# Tuning a nanobody against a DUF3224 domain-containing protein

The target was a DUF3224 domain-containing protein from Streptomycetaceae.

Target sequence: MNRHVTGTFTFASWEENTSAEAEGGAKLGRASVANTFTGAVEAAGAVEYALVYTSPTEGVFCGYEHLTGSVEGRAGAFVIEHRGRFSGDTVHCALTVVPGSGSGELAGITGGGSFIARQGEPTTTYALDYHLG

Starting nanobody, numbered sequentially along the chain: EVQLVESGGGLVQPGGSLRLSCAASGRTGDILVMGWFRQAPGQEREFVALINLIVDLTDYSDSAKGRFTISRDNAKNTVYLQMNSLKPEDTGVYFCAAITGIIQSPTYWGQGTQVTVSS

Predicted structure:
Amino acid sequence: MNRHVTGTFTFASWEENTSAEAEGGAKLGRASVANTFTGAVEAAGAVEYALVYTSPTEGVFCGYEHLTGSVEGRAGAFVIEHRGRFSGDTVHCALTVVPGSGSGELAGITGGGSFIARQGEPTTTYALDYHLG
Amino acid sequence: EVQLVESGGGLVQPGGSLRLSCAASGRTGDILVMGWFRQAPGQEREFVALINLIVDLTDYSDSAKGRFTISRDNAKNTVYLQMNSLKPEDTGVYFCAAITGIIQSPTYWGQGTQVTVSS
């Protein structure tokens, strides 16, 4: 079963620190972020990001988000990879469901998606293409 | 739920110096980036300087480079803007700004402090 769905997420917390110690040269951050998903995905998300800053508000990031809840009424959990960049007030992120990460009614979930987020907008719209089969 | 209060503005002759301060209160532990913007009458706010409080990166507008320095005092949740070699075109209201996340954070703004550079 292949589905294209949308929804929104908001973050409830964002805790960011340097990696272990402040580094010279390239500047690395880590963030632990809690998200609430609504729409086709109804879930609590917890993501761990690694970030590389090239200016105070520009850089790239990657991370993994563990989602617990439901997708179109199917209860379970799964992991999504985030890979993206931020520049100015805008974030572009590609999402990939990690194969083998699904549990419960979401066992076997695969897929991918994206979001575009803007600083100052209280919610972010995501799109997800997923398969259960 | 971050509040920002600027101080240190005033009247100065061209070539002079001023040091602005921005004190943050509220949930200051969540602040990722602080900075300064300025606005002349009839103009949009323009970027002056930023500092990322997590990784200690700074950035400056072209007009500020070499003349202005942003710095911070971690113990007091305060950032500063040292402005040297001031020019009449630096005149405006200087606003402190902060964000608590790269996405979805609103920009928190102070009330502004007037800087006037006149001969």
């Amino acid at each position: 079963m292949n589905r294209h769905v949308t929804g929104t997420f908001t973050f409830a917390s964002w805790e960011e620190n340097t990696s272990a110690e402040a580094e010279g040269g390239a500047k690395l951050g880590r963030a632990s972020v809690a998200n609430t998903f609504t729409g086709a995905v109804e879930a609590a998300g917890a993501v761990e990001y690694a970030l590389v800053y090239t200016s105070p508000t520009e850089g790239v990031f990657c991370g993994y988000e563990h989602l617990t809840g439901s997708v179109e009424g199917r209860a379970g959990a799964f992991v999504i990879e985030h890979r993206g960049r931020f520049s100015g007030d805008t974030v572009h992120c590609a999402l990939t469901v990690v194969p083998g990460s699904g549990s419960g009614e979401l066992a076997g979930i695969t897929g991918g998606g994206s979001f575009i987020a803007r600083q100052g907008e209280p919610t972010t719209t995501y799109a997800l293409d997923y398969h259960l089969g | 739920e971050v509040q920002l209060v600027e101080s240190g503005g005033g009247l100065v002759q061209p070539g002079g110096s001023l040091r602005l301060s921005c004190a943050a209160s509220g949930r200051t532990g969540d602040i990722l980036v602080m900075g300064w913007f300025r606005q002349a009458p009839g103009q949009e706010r323009e970027f002056v300087a930023l500092i990322n409080l997590i990784v200690d990166l700074t950035d400056y507008s072209d007009s500020a480079k070499g003349r202005f320095t942003i710095s911070r005092d971690n113990a007091k949740n305060t950032v500063y803007l040292q402005m040297n070699s001031l020019k009449p075109e630096d005149t405006g209201v200087y606003f402190c700004a902060a964000i608590t996340g790269i996405i979805q954070s609103p920009t928190y703004w102070g009330q502004g402090t007037q800087v006037t550079v006149s001969s």

All structures and binding changes here were predicted by computation, and none was measured.

## 1. V55L and G101E

The starting binder served as the first reference. Its V55, in CDR2, packed on target K27 and Y53, while G101, in CDR3, had no steady contact.

When V55L and G101E went in, predicted affinity fell sharply. No reliable complex emerged, so crowding at 55 and the new charge at 101 were only possible explanations.

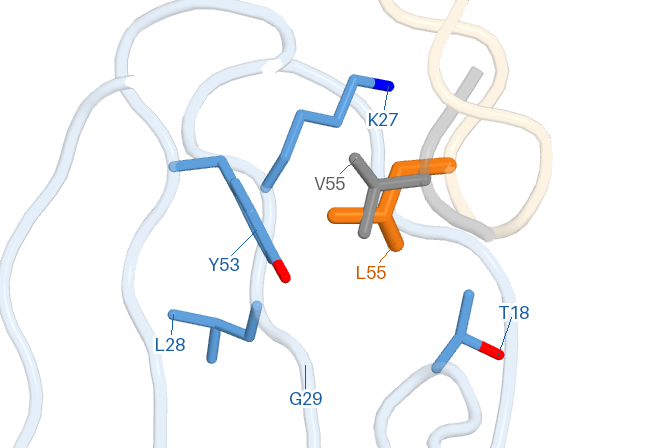
V55L overlaid on the reference pose near target K27, L28 and Y53, with the old side chain gray, the new one orange and target residues blue. Throughout, dashed lines are the polar contacts of just the one model drawn; the text goes by what most predictions agree on, which may be fewer bonds.

## 2. I54Q and L57E

In CDR2, I54 rested on target E16, N17 and T18. Binder L57 lay across target K27 and the stretch from Y53 to P56.

The call for I54Q with L57E was that predicted binding was far down, with no dependable pose. Both changes made hydrophobic contacts polar, and any attraction between glutamate and target K27 apparently did not compensate.

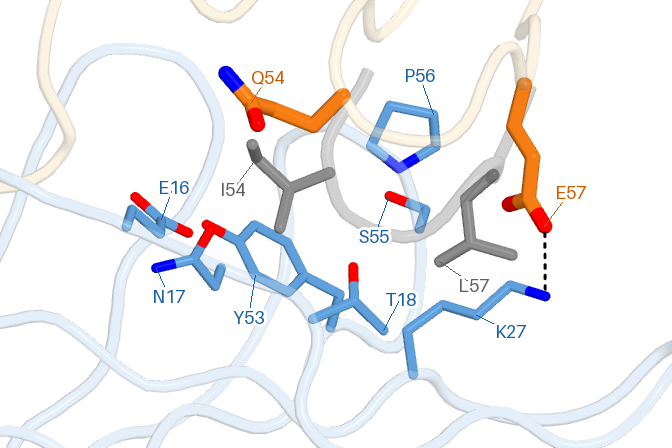
L57E and I54Q with target E16, T18, K27, Y53 and P56.

## 3. I54Q, L57W and Q104N

The same CDR2 positions changed alongside binder Q104, which hydrogen-bonded to target T124 and the backbone of F9 and F11, and packed on T10, F11, P122 and T123.

Carrying I54Q, L57W and Q104N, the binder was impaired in predicted binding relative to the reference. W57 kept leucine's partners, but Q54 lost packing on target N17 and T18, though its backbone bonded to T18. N104 lost the F11 hydrogen bond and T10 contact, plausibly because asparagine is one carbon shorter. Contacts also shifted elsewhere, so the cost could not be assigned to one change.

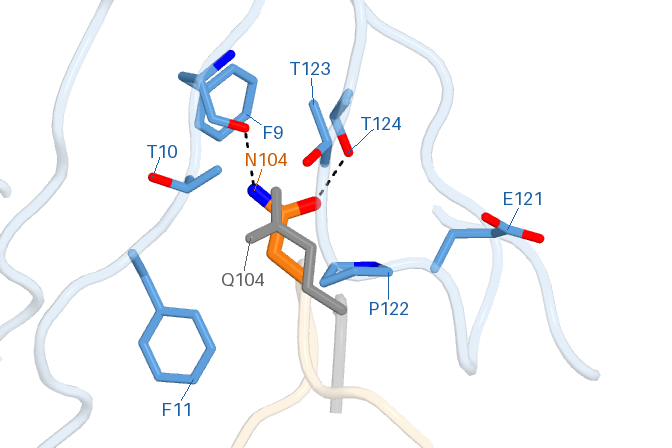
Q104N with target F9, T10, F11, P122 and T124.

## 4. I54N, V55W and L57N

Binder I54, V55 and L57 together covered target E16 to T18, K27, and Y53 to P56.

The mutant with I54N, V55W and L57N was predicted to underperform the reference badly and could not be placed reliably. Small amides may have covered this surface poorly, and tryptophan may have been too big for valine's space.

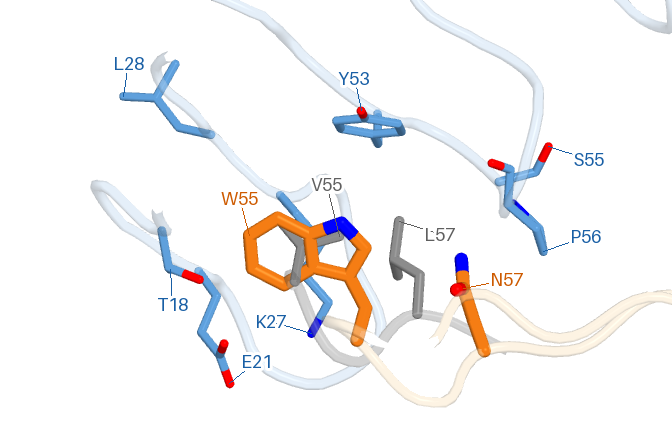
V55W and L57N with target T18, K27, L28, Y53 and P56.

## 5. I54L, L57D and I103S

Besides I54 and L57 at their CDR2 sites, this mutant altered I103 in CDR3, which packed on target F9, W14, V91 and A117.

The binder bearing I54L, L57D and I103S was expected to stick far worse than the reference. Its pose was uncertain. I54L was conservative, so the likelier cost was stripping hydrophobic surface from both loops at once.

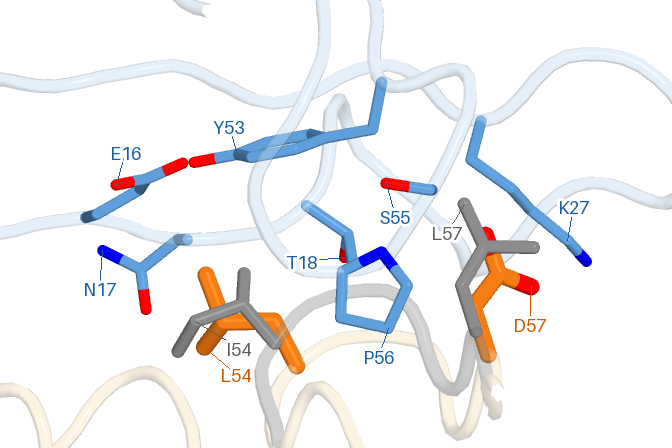
L57D and I54L overlaid on the reference pose near target E16, T18, K27 and Y53.

## 6. L32N, V33E and T107G

In CDR1, L32 grazed target W14 and E16, and V33 packed on target P56 and T57. Binder T107 hydrogen-bonded to target Q119.

The changes were L32N, V33E and T107G, and the modelled hold was much looser, with no convincing arrangement. Burying a charge against proline is usually costly, and glycine has no hydroxyl to offer Q119, so either could have contributed.

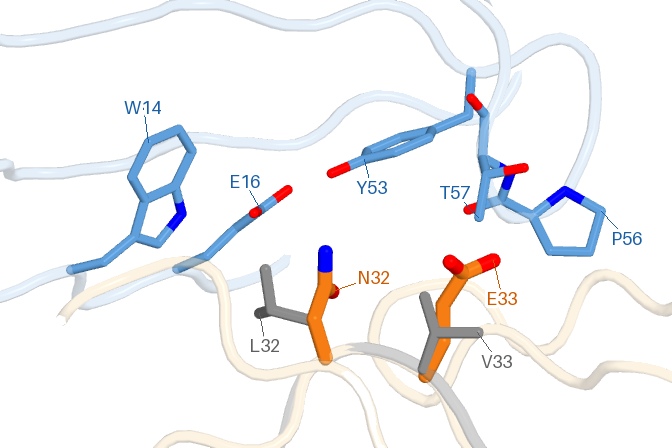
L32N and V33E overlaid on the reference pose near target W14, E16, P56 and T57.

## 7. N52D and I102T

Binder N52 packed on target P56 and hydrogen-bonded to its backbone. Binder I102 sat against target W14 and F86.

With N52D and I102T, predicted affinity dropped steeply and no trustworthy pose remained. Proline's backbone can only accept a hydrogen bond, which asparagine can donate and charged aspartate cannot. Threonine also offered the aromatic rings less nonpolar surface, so both changes were suspects.

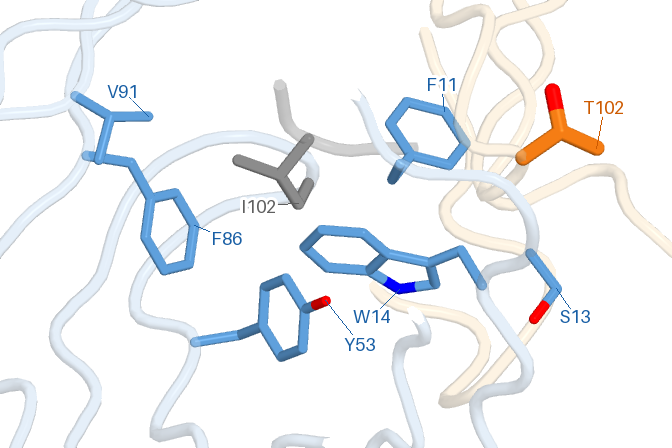
I102T overlaid on the reference pose near target F11, W14, Y53 and F86.

## 8. N52D and L57V

Binder N52 and L57 both touched target P56, with the leucine also spanning K27 and Y53 to S55.

For N52D with L57V, computed binding was well down. There was no firm complex to inspect, but the donor to P56 was gone again, and valine may have been too short to span leucine's patch.

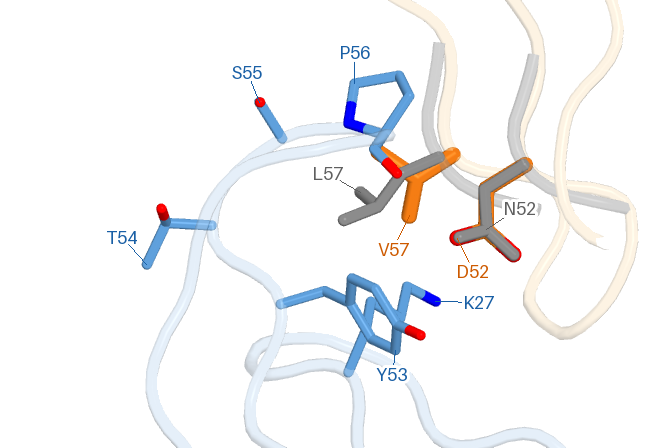
L57V and N52D overlaid on the reference pose near target K27, Y53 and P56.

## 9. L50W, D59P and T100L

Binder L50 and D59 both packed on target P56, while binder T100 had no consistent partner.

Carrying L50W, D59P and T100L, the binder was severely impaired in predicted binding and lacked a credible pose. Tryptophan could have crowded P56, or proline could have distorted the binder's backbone.

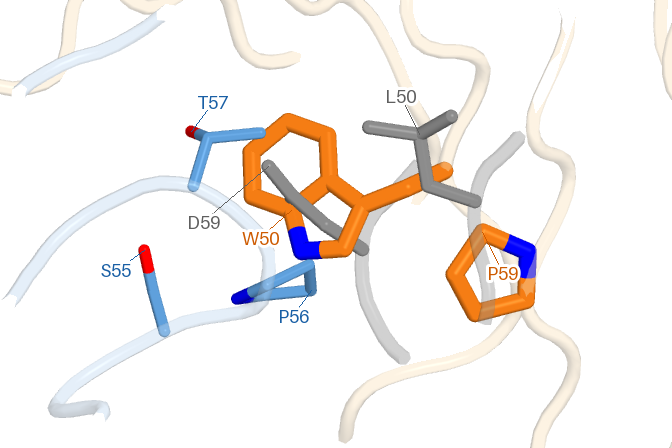
L50W and D59P with target S55, P56 and T57.

## 10. I54P and G101T

Binder I54 lay along target E16 to T18, and binder G101 made no lasting contact.

The mutant with I54P and G101T trailed the reference by a wide predicted margin, and its placement was unresolved. Proline and branched threonine both restrict the backbone, so altered loop shape was one possible cause.

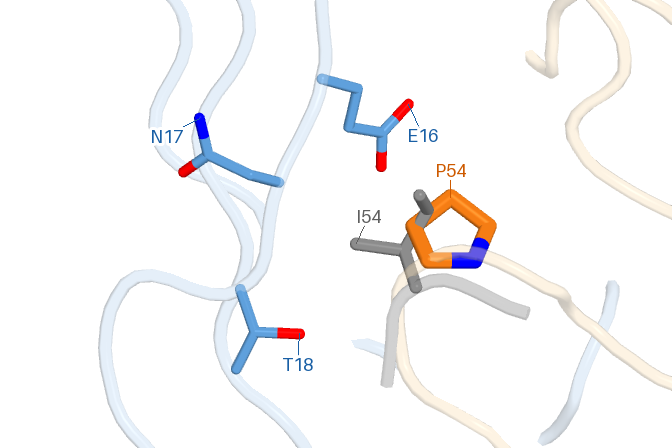
I54P with target E16, N17 and T18.

## 11. I54Y, V55P and S105V

Binder I54 and V55 covered target E16 to T18, K27 and Y53. In CDR3, the backbone of S105 hydrogen-bonded to target Q119 and G120.

The binder bearing I54Y, V55P and S105V was predicted to stick much worse, with no clear docking position. Valine could in principle keep those backbone bonds, but its branching, or a reshaped CDR2, may have upset the fit.

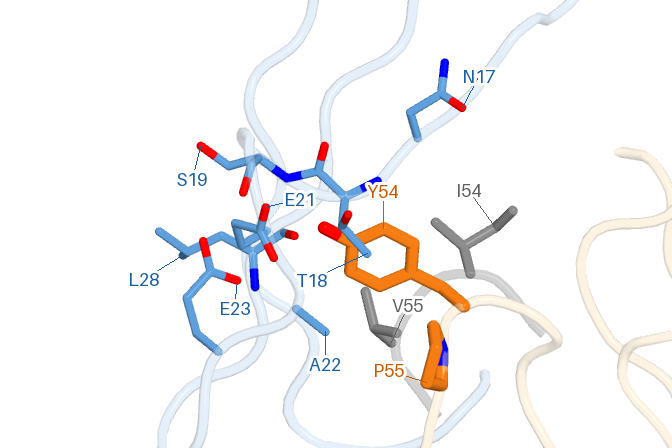
V55P and I54Y overlaid on the reference pose near target N17, T18 and L28.

## 12. V55W, Q104R and T107R

Binder V55 touched target K27 and Y53, Q104 bonded to target F9, F11 and T124, and T107 bonded to target Q119.

V55W, Q104R and T107R made the computed hold far looser, and no reliable pose was found. All were enlargements, and arginine probably could not reproduce the amide's hydrogen-bond geometry at 104.

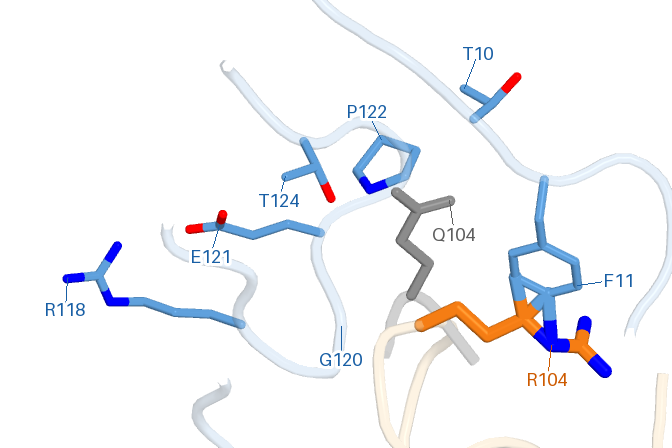
Q104R with target T10, F11, P122 and T124.

## 13. L57Y, D59T and S105F

Binder L57 and D59 shared target P56, while the S105 backbone held target Q119 and G120.

When L57Y, D59T and S105F went in, predicted affinity fell heavily and the complex became uncertain. Tryptophan at 57 had been compatible with a pose, so bulk at 105 seemed a likelier problem than bulk at 57.

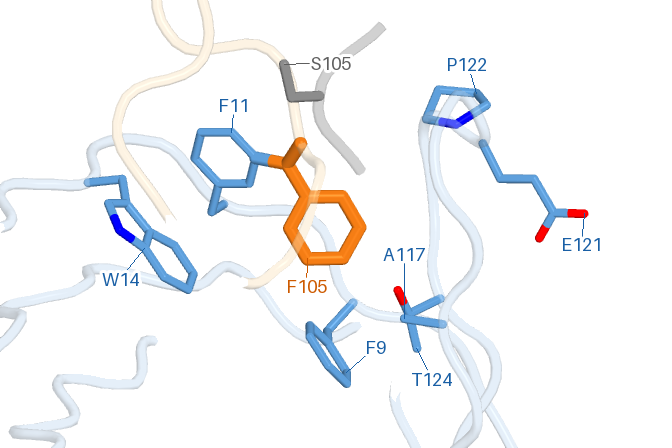
S105F with target F9, F11, W14 and P122.

## 14. D59Q and G101Y

Binder D59 packed on target P56, and binder G101 had no regular contact.

The call for D59Q with G101Y was that predicted binding was up, and this mutant became the reference. Q59 kept the P56 contact without the charge, while Y101 packed on target F11 and W14. Adding a ring against those aromatics was a plausible source of the gain, though neither change was tested alone.

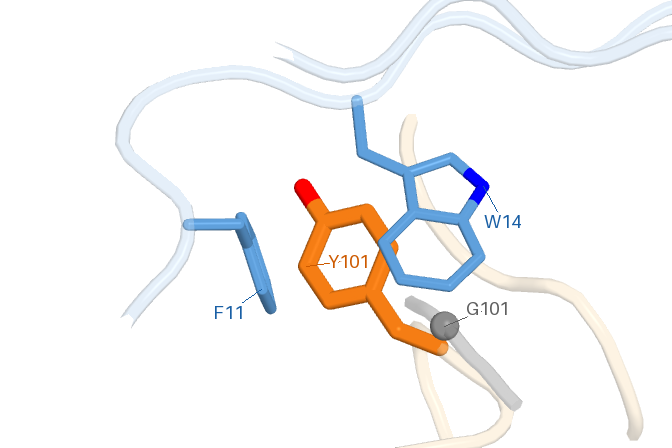
G101Y with target F11 and W14.

## 15. L57M, I99R and P106K

In the new reference, L57 packed on target K27 and Y53 to S55. In CDR3, I99 packed on target Q119, and P106 brushed Q119 and G120.

Carrying L57M, I99R and P106K, the binder improved in predicted binding and became the reference. Flexible M57 also reached target A26 and P56. R99 formed a salt bridge with target D89 and hydrogen bonds to Q119 and the G88 backbone, while K106 only skimmed Q119.

Nearby, binder I102 gained packing on target W14 and F61, and I103 traded target A117 for F115. Broader packing and the charge pair probably helped, but their shares were unknown.

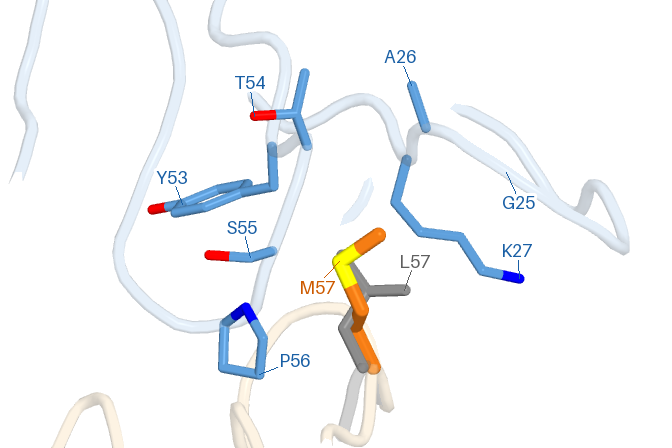
L57M with target A26, K27, Y53 and P56.

## 16. V33Q and R99G

Binder V33 packed on target P56 and T57, and R99 engaged target G88, D89 and Q119.

The mutant with V33Q and R99G was predicted to underperform the reference greatly. Q33 only grazed valine's partners, and G99 made no steady contact. Binder M57 and I102 also lost target A26 and F61, respectively. Losing the arginine's bonds and valine's packing likely outweighed the contacts gained by binder I103 and Q104.

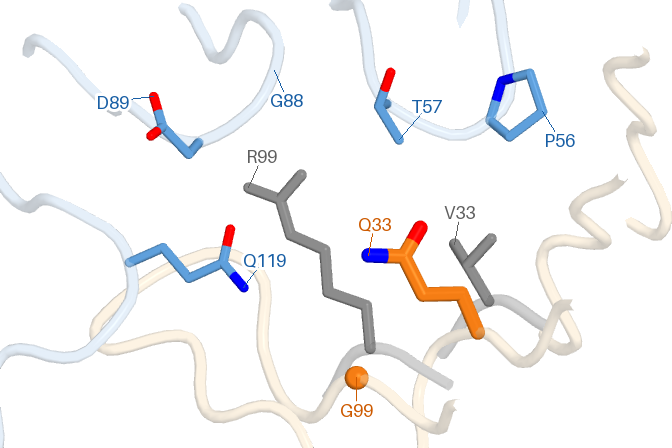
R99G and V33Q with target P56, T57, G88, D89 and Q119.

## 17. N52D and T58L

Binder N52 hydrogen-bonded to the backbone of target P56, which binder T58 touched only lightly.

The binder bearing N52D and T58L was expected to stick far worse and had no dependable pose. Every mutant containing N52D had fared this way, pointing to the missing donor, although it always came with another change.

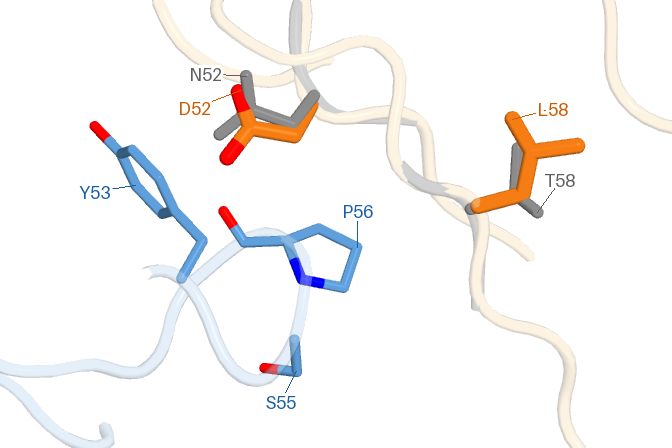
N52D and T58L overlaid on the reference pose near target Y53, S55 and P56.

## 18. L50G, Y101S and I102E

Binder L50 packed on target P56, Y101 on target W14, and I102 on target W14, F61 and F86.

With L50G, Y101S and I102E, the predicted hold was much looser and no convincing complex emerged. Removing nonpolar packing while placing a charge among aromatic rings was the likely reason.

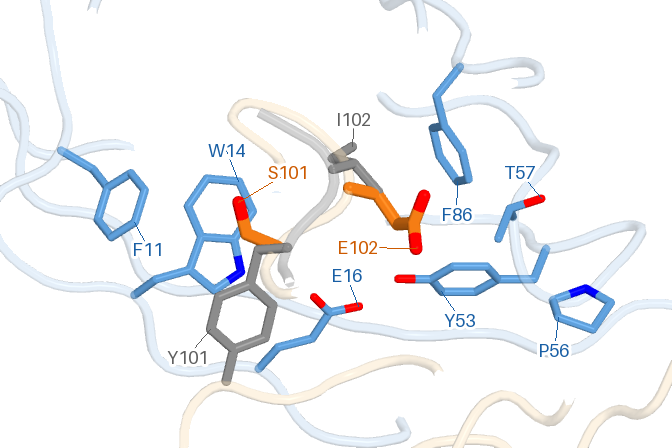
I102E and Y101S with target F11, W14, Y53 and F86.

## The best design and what the predictions favor

Mutant 15 was best overall, carrying L57M, D59Q, I99R, G101Y and P106K. Its interface was confidently modelled, and its predicted binding was far better than the starting binder's.

Final sequence: EVQLVESGGGLVQPGGSLRLSCAASGRTGDILVMGWFRQAPGQEREFVALINLIVDMTQYSDSAKGRFTISRDNAKNTVYLQMNSLKPEDTGVYFCAARTYIIQSKTYWGQGTQVTVSS

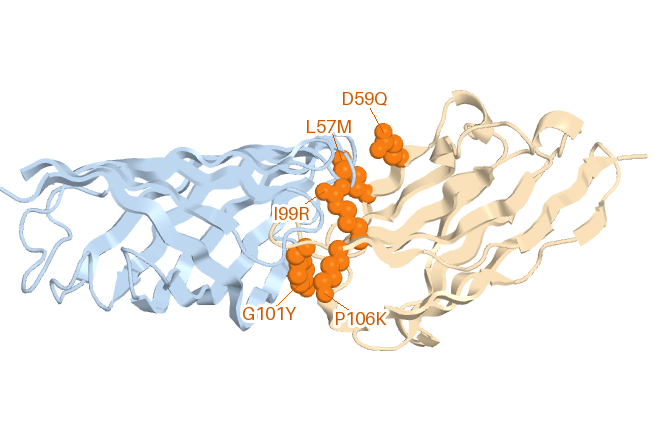
The final complex, with the target pale blue, the binder pale orange and side chains differing from the start as orange spheres.

Since changes always came in groups, these preferences are inferences. In CDR3, the predictions favor an aromatic at binder 101 against target W14, and hydrophobic side chains at 102 and 103 against target W14, F61, F86, V91 and F115. Polar partners belong alongside: binder R99 for target D89, Q104 for the F9 and F11 backbone and T124, and small S105 and T107 by target Q119.

Around target P56, they favor nonpolar residues at binder 33 and 50, a hydrogen-bond donor at 52 and possibly neutral glutamine at 59. Binder I54 suits target E16 and N17, while compact V55 and flexible M57 suit target K27 and Y53.

The predictions argue against acids at binder 33, 52, 57, 101 or 102, prolines in CDR2, extra bulk at 55 or 105, and shortening or lengthening Q104.